# Fitting a minibinder to HmoA

How can a helical binder cover greasy side chains while satisfying the charges around them? This site on HmoA, a heme-degrading monooxygenase from Actinomycetota, sets methionine, valine and proline among glutamates and arginines.

Target sequence: MIVEHAELTVEAGREREFAEVFGKAREVLAEADGFRWAELLQGVERPGVFLLLVCWDSVEAHMVGFRQSEPFARWRALVGPFFAEPPAVEHFHELGARFSG

Starting binder, 80 residues: GYRALAEKYARVLAGEGSAKEASNLFEEIYDIANELESLEDAEELAEAFKELAEEAKDPKFKRQFRELETAAELRAEELQ

A model of the two together, with the target as the first chain:
């Protein structure tokens, strides 16, 4: 499994609206084949910057499968208008079990 | 060719276009990478973005170039 790390820069003054729209957008994202989980974080030092983490079965599931899917078109329509610049994306391997209490 | 397309994107990022133009071109190139039918074209596109990523000084541009390189590499793997 792979974790997508997407840095999203949202247009100034639209951060709250973006967070609200994301409630809908997350359901669209969850329809994608190979989707496992997602988490949206907002920057403390830079409140206009968000970190979207998405766990996929593989990089191909994200970059080919999802990218060419009908859910992707709906995802882009919902969230794309908020971006002040292109997202910056990388992928990471999970290296071990998570600690939990 | 596809090297010229990658270099066009790099120029738009460097200031020859707006953020909106950069976003639109990024999406177009990504779609092209997923849809290429020639192994040689996919390899050309991948190599061009690999070189741009290695030369990029701005960390954000470097990540964007690497993303497009990876999309083209995955396509090349499909075509082999």
């Amino acid at each position: 499994m792979i974790v997508e790390h997407a840095e999203l820069t949202v247009e100034a003054g639209r951060e709250r609206e973006f967070a609200e729209v994301f409630g809908k957008a997350r359901e669209v994202l969850a329809e994608a084949d190979g989707f496992r989980w997602a988490e949206l974080l907002q920057g403390v030092e830079r409140p206009g910057v968000f970190l979207l983490l998405v766990c996929w079965d593989s990089v191909e599931a994200h970059m080919v499968g999802f990218r060419q899917s009908e859910p992707f078109a709906r995802w882009r329509a919902l969230v794309g208008p908020f971006f002040a610049e292109p997202p910056a994306v990388e992928h990471f391997h999970e290296l071990g079990a998570r600690f939990s209490g | 060719g596809y090297r010229a397309l990658a270099e066009k994107y790099a120029r738009v990022l460097a200031g020859e276009g707006s953020a909106k133009e950069a976003s639109n071109l990024f999406e177009e190139i990504y779609d092209i990478a997923n849809e290429l039918e020639s192994l040689e074209d996919a390899e050309e596109l991948a190599e061009a973005f690999k070189e741009l990523a290695e030369e990029a000084k701005d960390p954000k541009f470097k990540r964007q170039f690497r993303e497009l390189e990876t999309a083209a590499e995955l396509r090349a793997e499909e075509l082999q």

Nothing here has been assayed: structures and effects on binding are all computed predictions.

Binder helix 2 initially faces target Met63, Arg67, Gln68 and Arg76, while helix 4 stretches from the target's Glu85 loop across its strands to Met63. Mutations are always in the binder, and each mutant is compared with the parent sequence, the best design so far.

## p.Glu27Asp/p.Lys60Gly/p.Leu74Phe

Problem: Assume these mutations are introduced. Is binding predicted to drop?

Solution: Yes, sharply, and no reliable pose emerges. In the parent sequence, Glu27 pairs with target Arg67 and Arg76, Lys60 pairs with target Glu85, and Leu74 rests against target Glu60, Met63 and Val64. Disturbing any of them could be responsible.

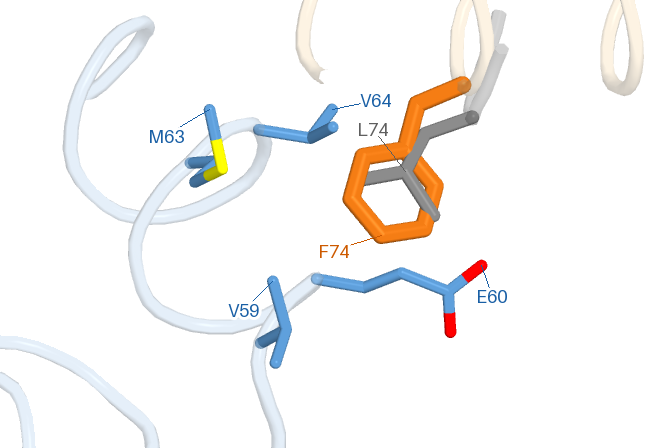
Here p.Leu74Phe appears near target Glu60, Met63 and Val64, with the old side chain gray, the new orange and target residues blue. Throughout, dashed lines are the polar contacts of just the one model drawn; the text counts only contacts that most of the models share.

## p.Ala19His/p.Asn34Leu/p.Gln64Met

Problem: Would this combination count as affinity-maturing?

Solution: No, predicted affinity stays about flat, and the parent sequence stands. His19 gains hydrogen bonds to the backbone of target Ala84 and Glu85, while Leu34 and Met64 trade hydrogen bonds for packing. Gains and losses may cancel.

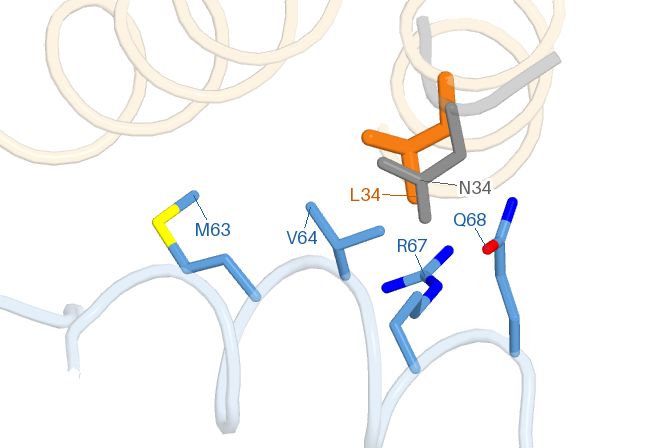
The p.Asn34Leu mutation beside target Val64, Arg67 and Gln68.

## p.Glu27Asn/p.Glu67Val

Problem: What does this pair do to affinity?

Solution: It greatly lowers predicted affinity, leaving the binder's placement uncertain. Asparagine lacks the charge that Glu27 offers the target arginines, a plausible cause, though Glu67's contact with target Val89 is also at stake.

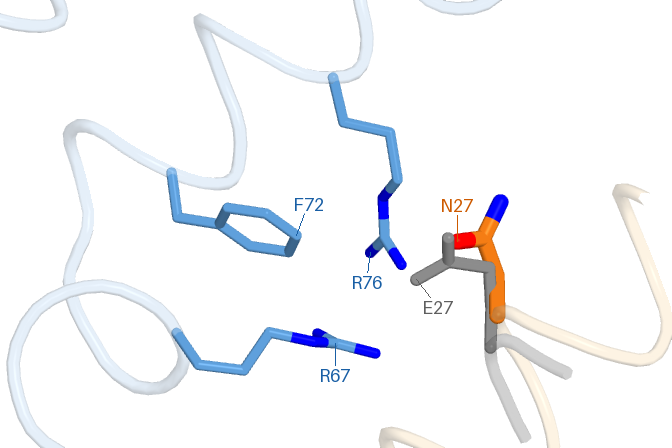
The p.Glu27Asn mutation with target Arg67, Phe72 and Arg76.

## p.Ala22Leu/p.Glu35Asp/p.Lys60Arg

Problem: Is binding better after these mutations, or not?

Solution: It is predicted to be far worse, with no dependable complex. Positions 35 and 60 keep their charges, so shape may matter. Ala22 just grazes target Pro86 and leucine could crowd it, but that mutation is not tested alone.

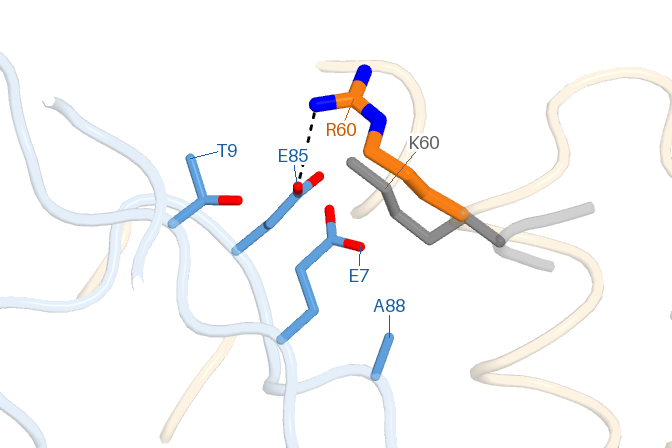
The p.Lys60Arg mutation near target Glu7, Glu85 and Ala88.

## p.Asn34Glu/p.Glu67Ile/p.Ala71Phe

Problem: Is this mutant a stronger binder than the parent sequence?

Solution: No, it is predicted to be much weaker and cannot be placed reliably. Asn34 originally hydrogen-bonds to target Met63 and Gln68, and Ala71 brushes that methionine. Phenylalanine may not fit there, although the three effects cannot be separated.

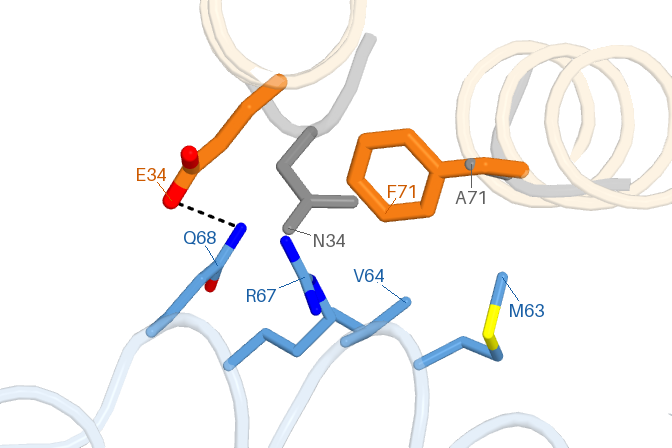
The p.Asn34Glu/p.Ala71Phe mutations beside target Met63, Arg67 and Gln68.

## p.Tyr30Leu/p.Glu67Asp

Problem: Suppose both side chains are shortened this way. Is binding predicted to drop?

Solution: Yes, steeply, with no trustworthy pose. Tyr30 lies against target Met63 and Arg67, and Glu67 against target Val89. Smaller replacements may fail to reach these surfaces.

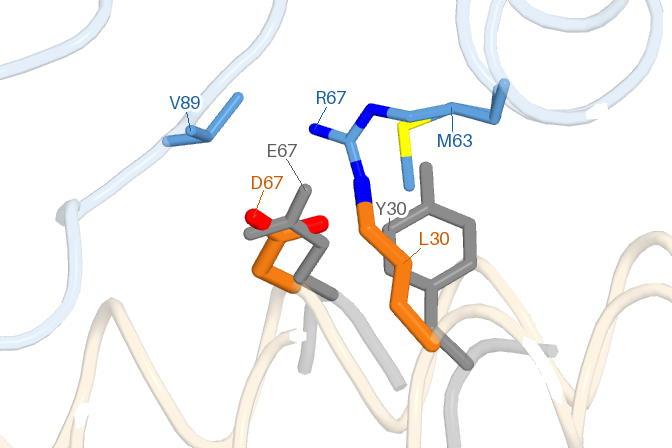
The p.Tyr30Leu/p.Glu67Asp mutations with target Met63, Arg67 and Val89.

## p.Ala22Val/p.Arg63Asn

Problem: Would this pair mature affinity?

Solution: No, predicted affinity erodes badly and the pose becomes uncertain. Arg63 forms a salt bridge with target Glu7 and leans on target Glu90. Short, neutral asparagine cannot supply that bridge, and valine may also crowd target Pro86.

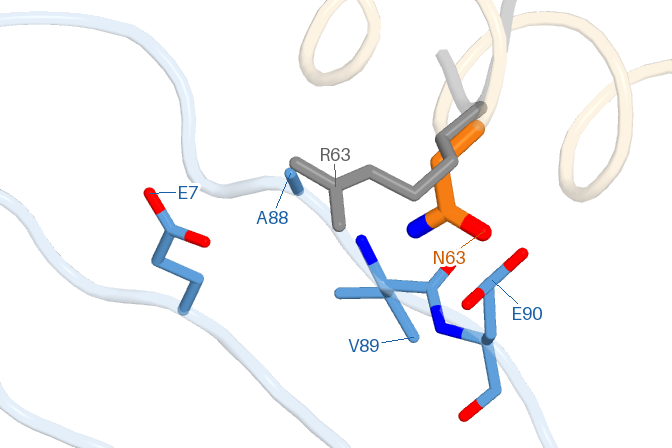
The p.Arg63Asn mutation laid onto the parent sequence's pose, near target Glu7 and Glu90.

## p.Asn34Glu/p.Phe65Tyr

Problem: What do these mutations do to affinity?

Solution: They lower it, by prediction. Glu34 gains a salt bridge to target Arg67 but gives up hydrogen bonds to target Met63 and Gln68. That may be a poor trade, or position 65, which has no lasting target contact, may affect the binder's fold.

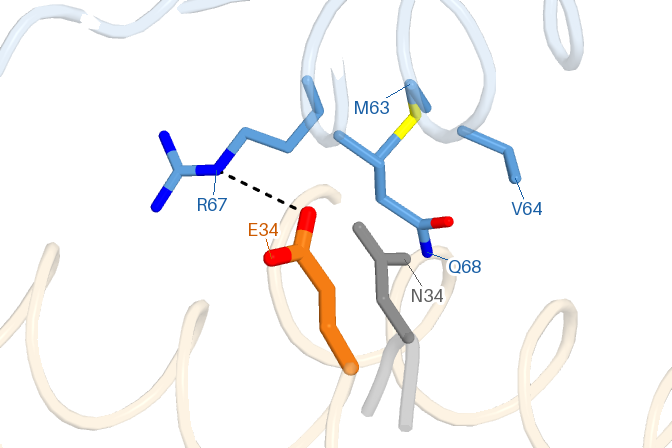
The p.Asn34Glu mutation beside target Met63, Arg67 and Gln68.

## p.Tyr30Ile/p.Arg63His

Problem: Is binding better with this pair, or not?

Solution: It is predicted to be much worse, without a credible pose. Isoleucine removes the ring lying on target Met63 and Arg67, while histidine, short and mostly neutral, probably serves target Glu7 poorly.

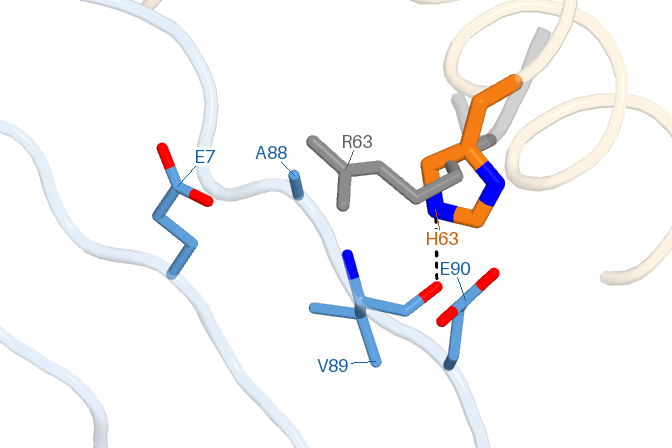
The p.Arg63His mutation near target Glu7, Ala88 and Glu90.

## p.Ala14Lys/p.Ala19Leu

Problem: Does this mutant bind more strongly than the parent sequence?

Solution: Yes, it is predicted to, and it becomes the parent sequence. Where Ala19 only skims target Ala84, Leu19 settles against target Glu85. Binder Leu13 and Phe26 now meet target Pro86, and Asp31 pairs with target Arg76. Lys14 makes no lasting target contact, so better coverage of the loop is a likely explanation, though neither mutation is isolated.

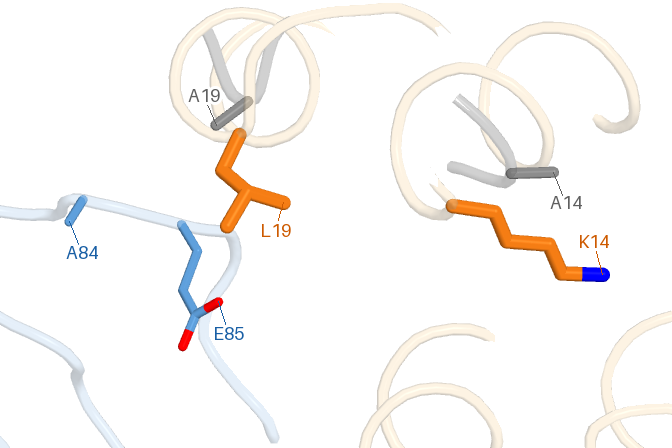
The p.Ala14Lys/p.Ala19Leu mutations with target Ala84 and Glu85.

## p.Glu67Tyr

Problem: How is binding affected by tyrosine at 67?

Solution: Positively, in the prediction, and the mutation is carried forward. Tyrosine keeps glutamate's contacts with target Met63 and Val89 and adds target His62. A broad ring probably suits this largely nonpolar patch better than a carboxylate, even though binder Asn34 loses its hydrogen bonds.

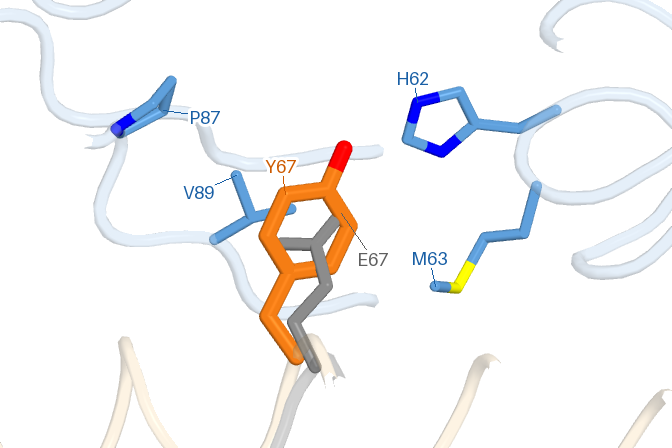
The p.Glu67Tyr mutation among target His62, Met63 and Val89.

## p.Leu19Phe

Problem: Assume phenylalanine replaces Leu19. Is binding predicted to drop?

Solution: Yes. The ring adds target Phe83 and Pro86 to leucine's contacts, but binder Tyr9, Ala22 and Phe26 lose hold of that proline, and Lys60 approaches the like-charged target Arg46. The bigger side chain seems to displace its neighbours.

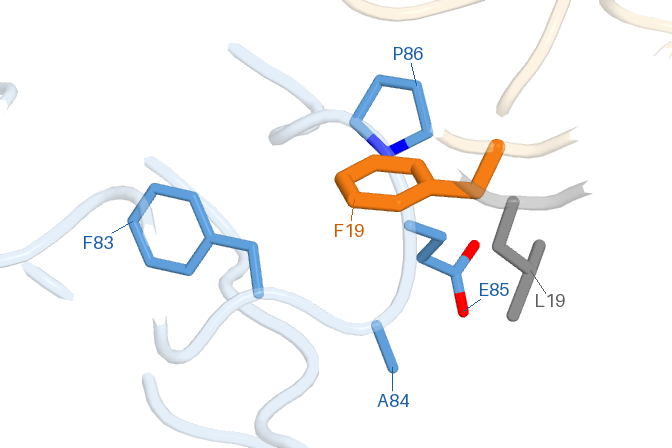
The p.Leu19Phe mutation against target Phe83, Ala84, Glu85 and Pro86.

## p.Leu74Met

Problem: Would methionine at 74 be considered affinity-maturing?

Solution: No, it erodes predicted affinity. Methionine retains leucine's contacts with target Glu60, Met63 and Val64 and adds target Val59, so the contacts do not explain the loss.

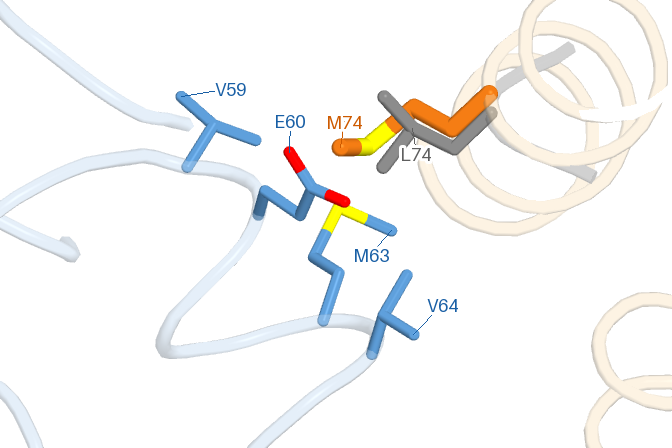
The p.Leu74Met mutation with target Val59, Glu60, Met63 and Val64.

## p.Leu19Glu/p.Asp31Ser/p.Arg63Lys

Problem: What does this trio do to affinity?

Solution: Predicted affinity plunges, and no pose is convincing. The mutations put an acid near target Glu85, remove Asp31's salt bridge to target Arg67, and shorten the base facing target Glu7. Each could contribute.

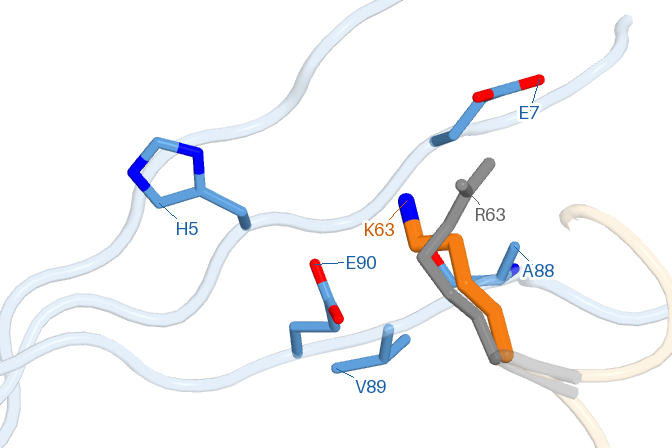
The p.Arg63Lys mutation laid onto the parent sequence's pose, near target Glu7, Ala88 and Glu90.

## p.Val12Leu/p.Lys20His/p.Phe61Arg

Problem: Is binding better after these three, or not?

Solution: Better, by prediction, and all three join the parent sequence. Unlike phenylalanine, Arg61 engages target Glu85, through a salt bridge. Binder Gln64 also hydrogen-bonds to that glutamate, and Lys60 meets target Ala88. His20 only brushes the target and Leu12 has no persistent contact with it, suggesting that the polar network matters.

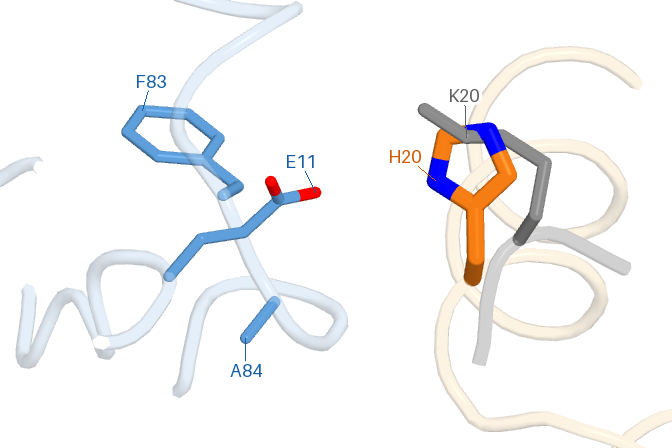
The p.Lys20His mutation near target Glu11, Phe83 and Ala84.

## p.Ala22Val/p.Arg63Tyr

Problem: Is this mutant a stronger binder than the parent sequence?

Solution: No, it is modelled as far weaker, with no settled placement. Ala22 sits against target Pro86, perhaps leaving little room for valine, and tyrosine cannot reproduce Arg63's salt bridge to target Glu7.

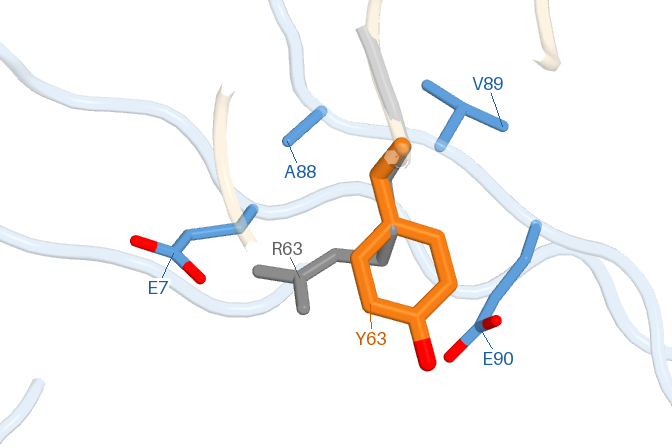
The p.Arg63Tyr mutation laid onto the parent sequence's pose, beside target Glu7 and Glu90.

## p.Ala71Leu

Problem: How is binding affected by leucine at 71?

Solution: Very negatively, in the prediction. Alanine scarcely reaches target Met63, whereas leucine presses on it and on target Arg67. Despite new contacts elsewhere, binder Glu27 loses its bonds to that arginine, and Tyr30 its hydrogen bond to the methionine's backbone. Added bulk apparently disrupts more valuable interactions.

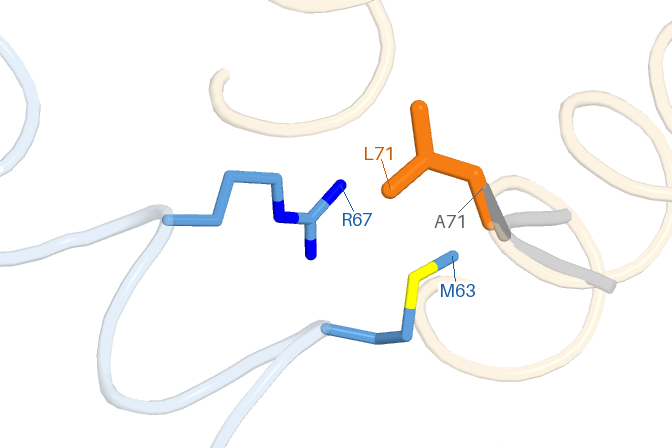
The p.Ala71Leu mutation against target Met63 and Arg67.

## p.Arg61Glu

Problem: Assume the charge at 61 is reversed. Is binding predicted to drop?

Solution: Yes. The salt bridge to target Glu85 disappears, along with Gln64's hydrogen bond to it and Lys60's contact with target Ala88. This single mutation supports a role for positive charge here.

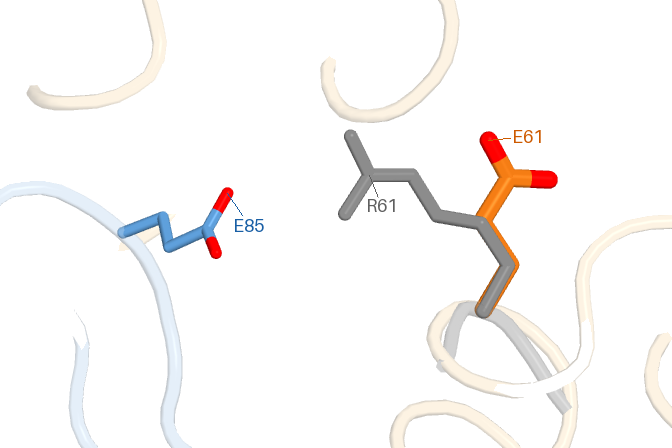
The p.Arg61Glu mutation beside target Glu85.

## The resulting binder

The best design carries p.Val12Leu/p.Ala14Lys/p.Ala19Leu/p.Lys20His/p.Phe61Arg/p.Glu67Tyr. It is predicted to bind far better than the start, through a confidently modelled interface.

Final sequence: GYRALAEKYARLLKGEGSLHEASNLFEEIYDIANELESLEDAEELAEAFKELAEEAKDPKRKRQFRYLETAAELRAEELQ

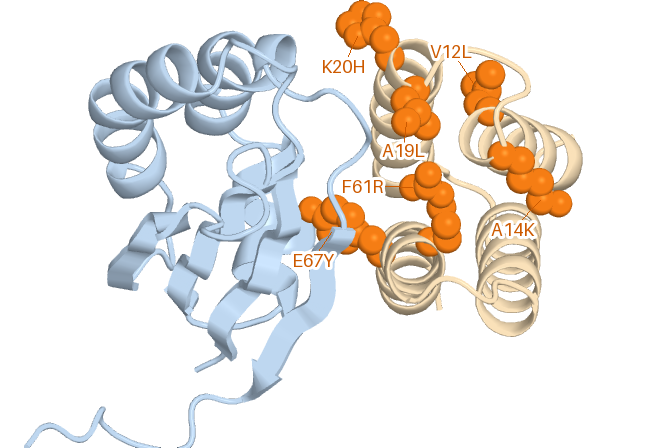
The final complex, with the target pale blue, the binder pale orange and side chains that differ from the start as orange spheres.

What does this target want? The predictions favor nonpolar cover for target Met63, supplied by binder Tyr30, Tyr67, Thr70 and Leu74. At the target's Glu85–Pro86 loop they favor a medium-sized Leu19, which leaves binder Tyr9, Leu13, Ala22 and Phe26 around the proline.

Around these patches they favor complementary charges: binder Glu27 and Asp31 for target Arg67 and Arg76, binder Lys60 and Arg61 (helped by neutral Gln64) for target Glu85, and binder Arg63 for target Glu7. Every mutant replacing Arg63 fares far worse, though always alongside other mutations.

The predictions argue most directly against leucine at binder position 71, phenylalanine at 19, methionine at 74 and glutamate at 61. The first three each touch more of the target yet lower predicted affinity, so judge a side chain by how the whole interface responds.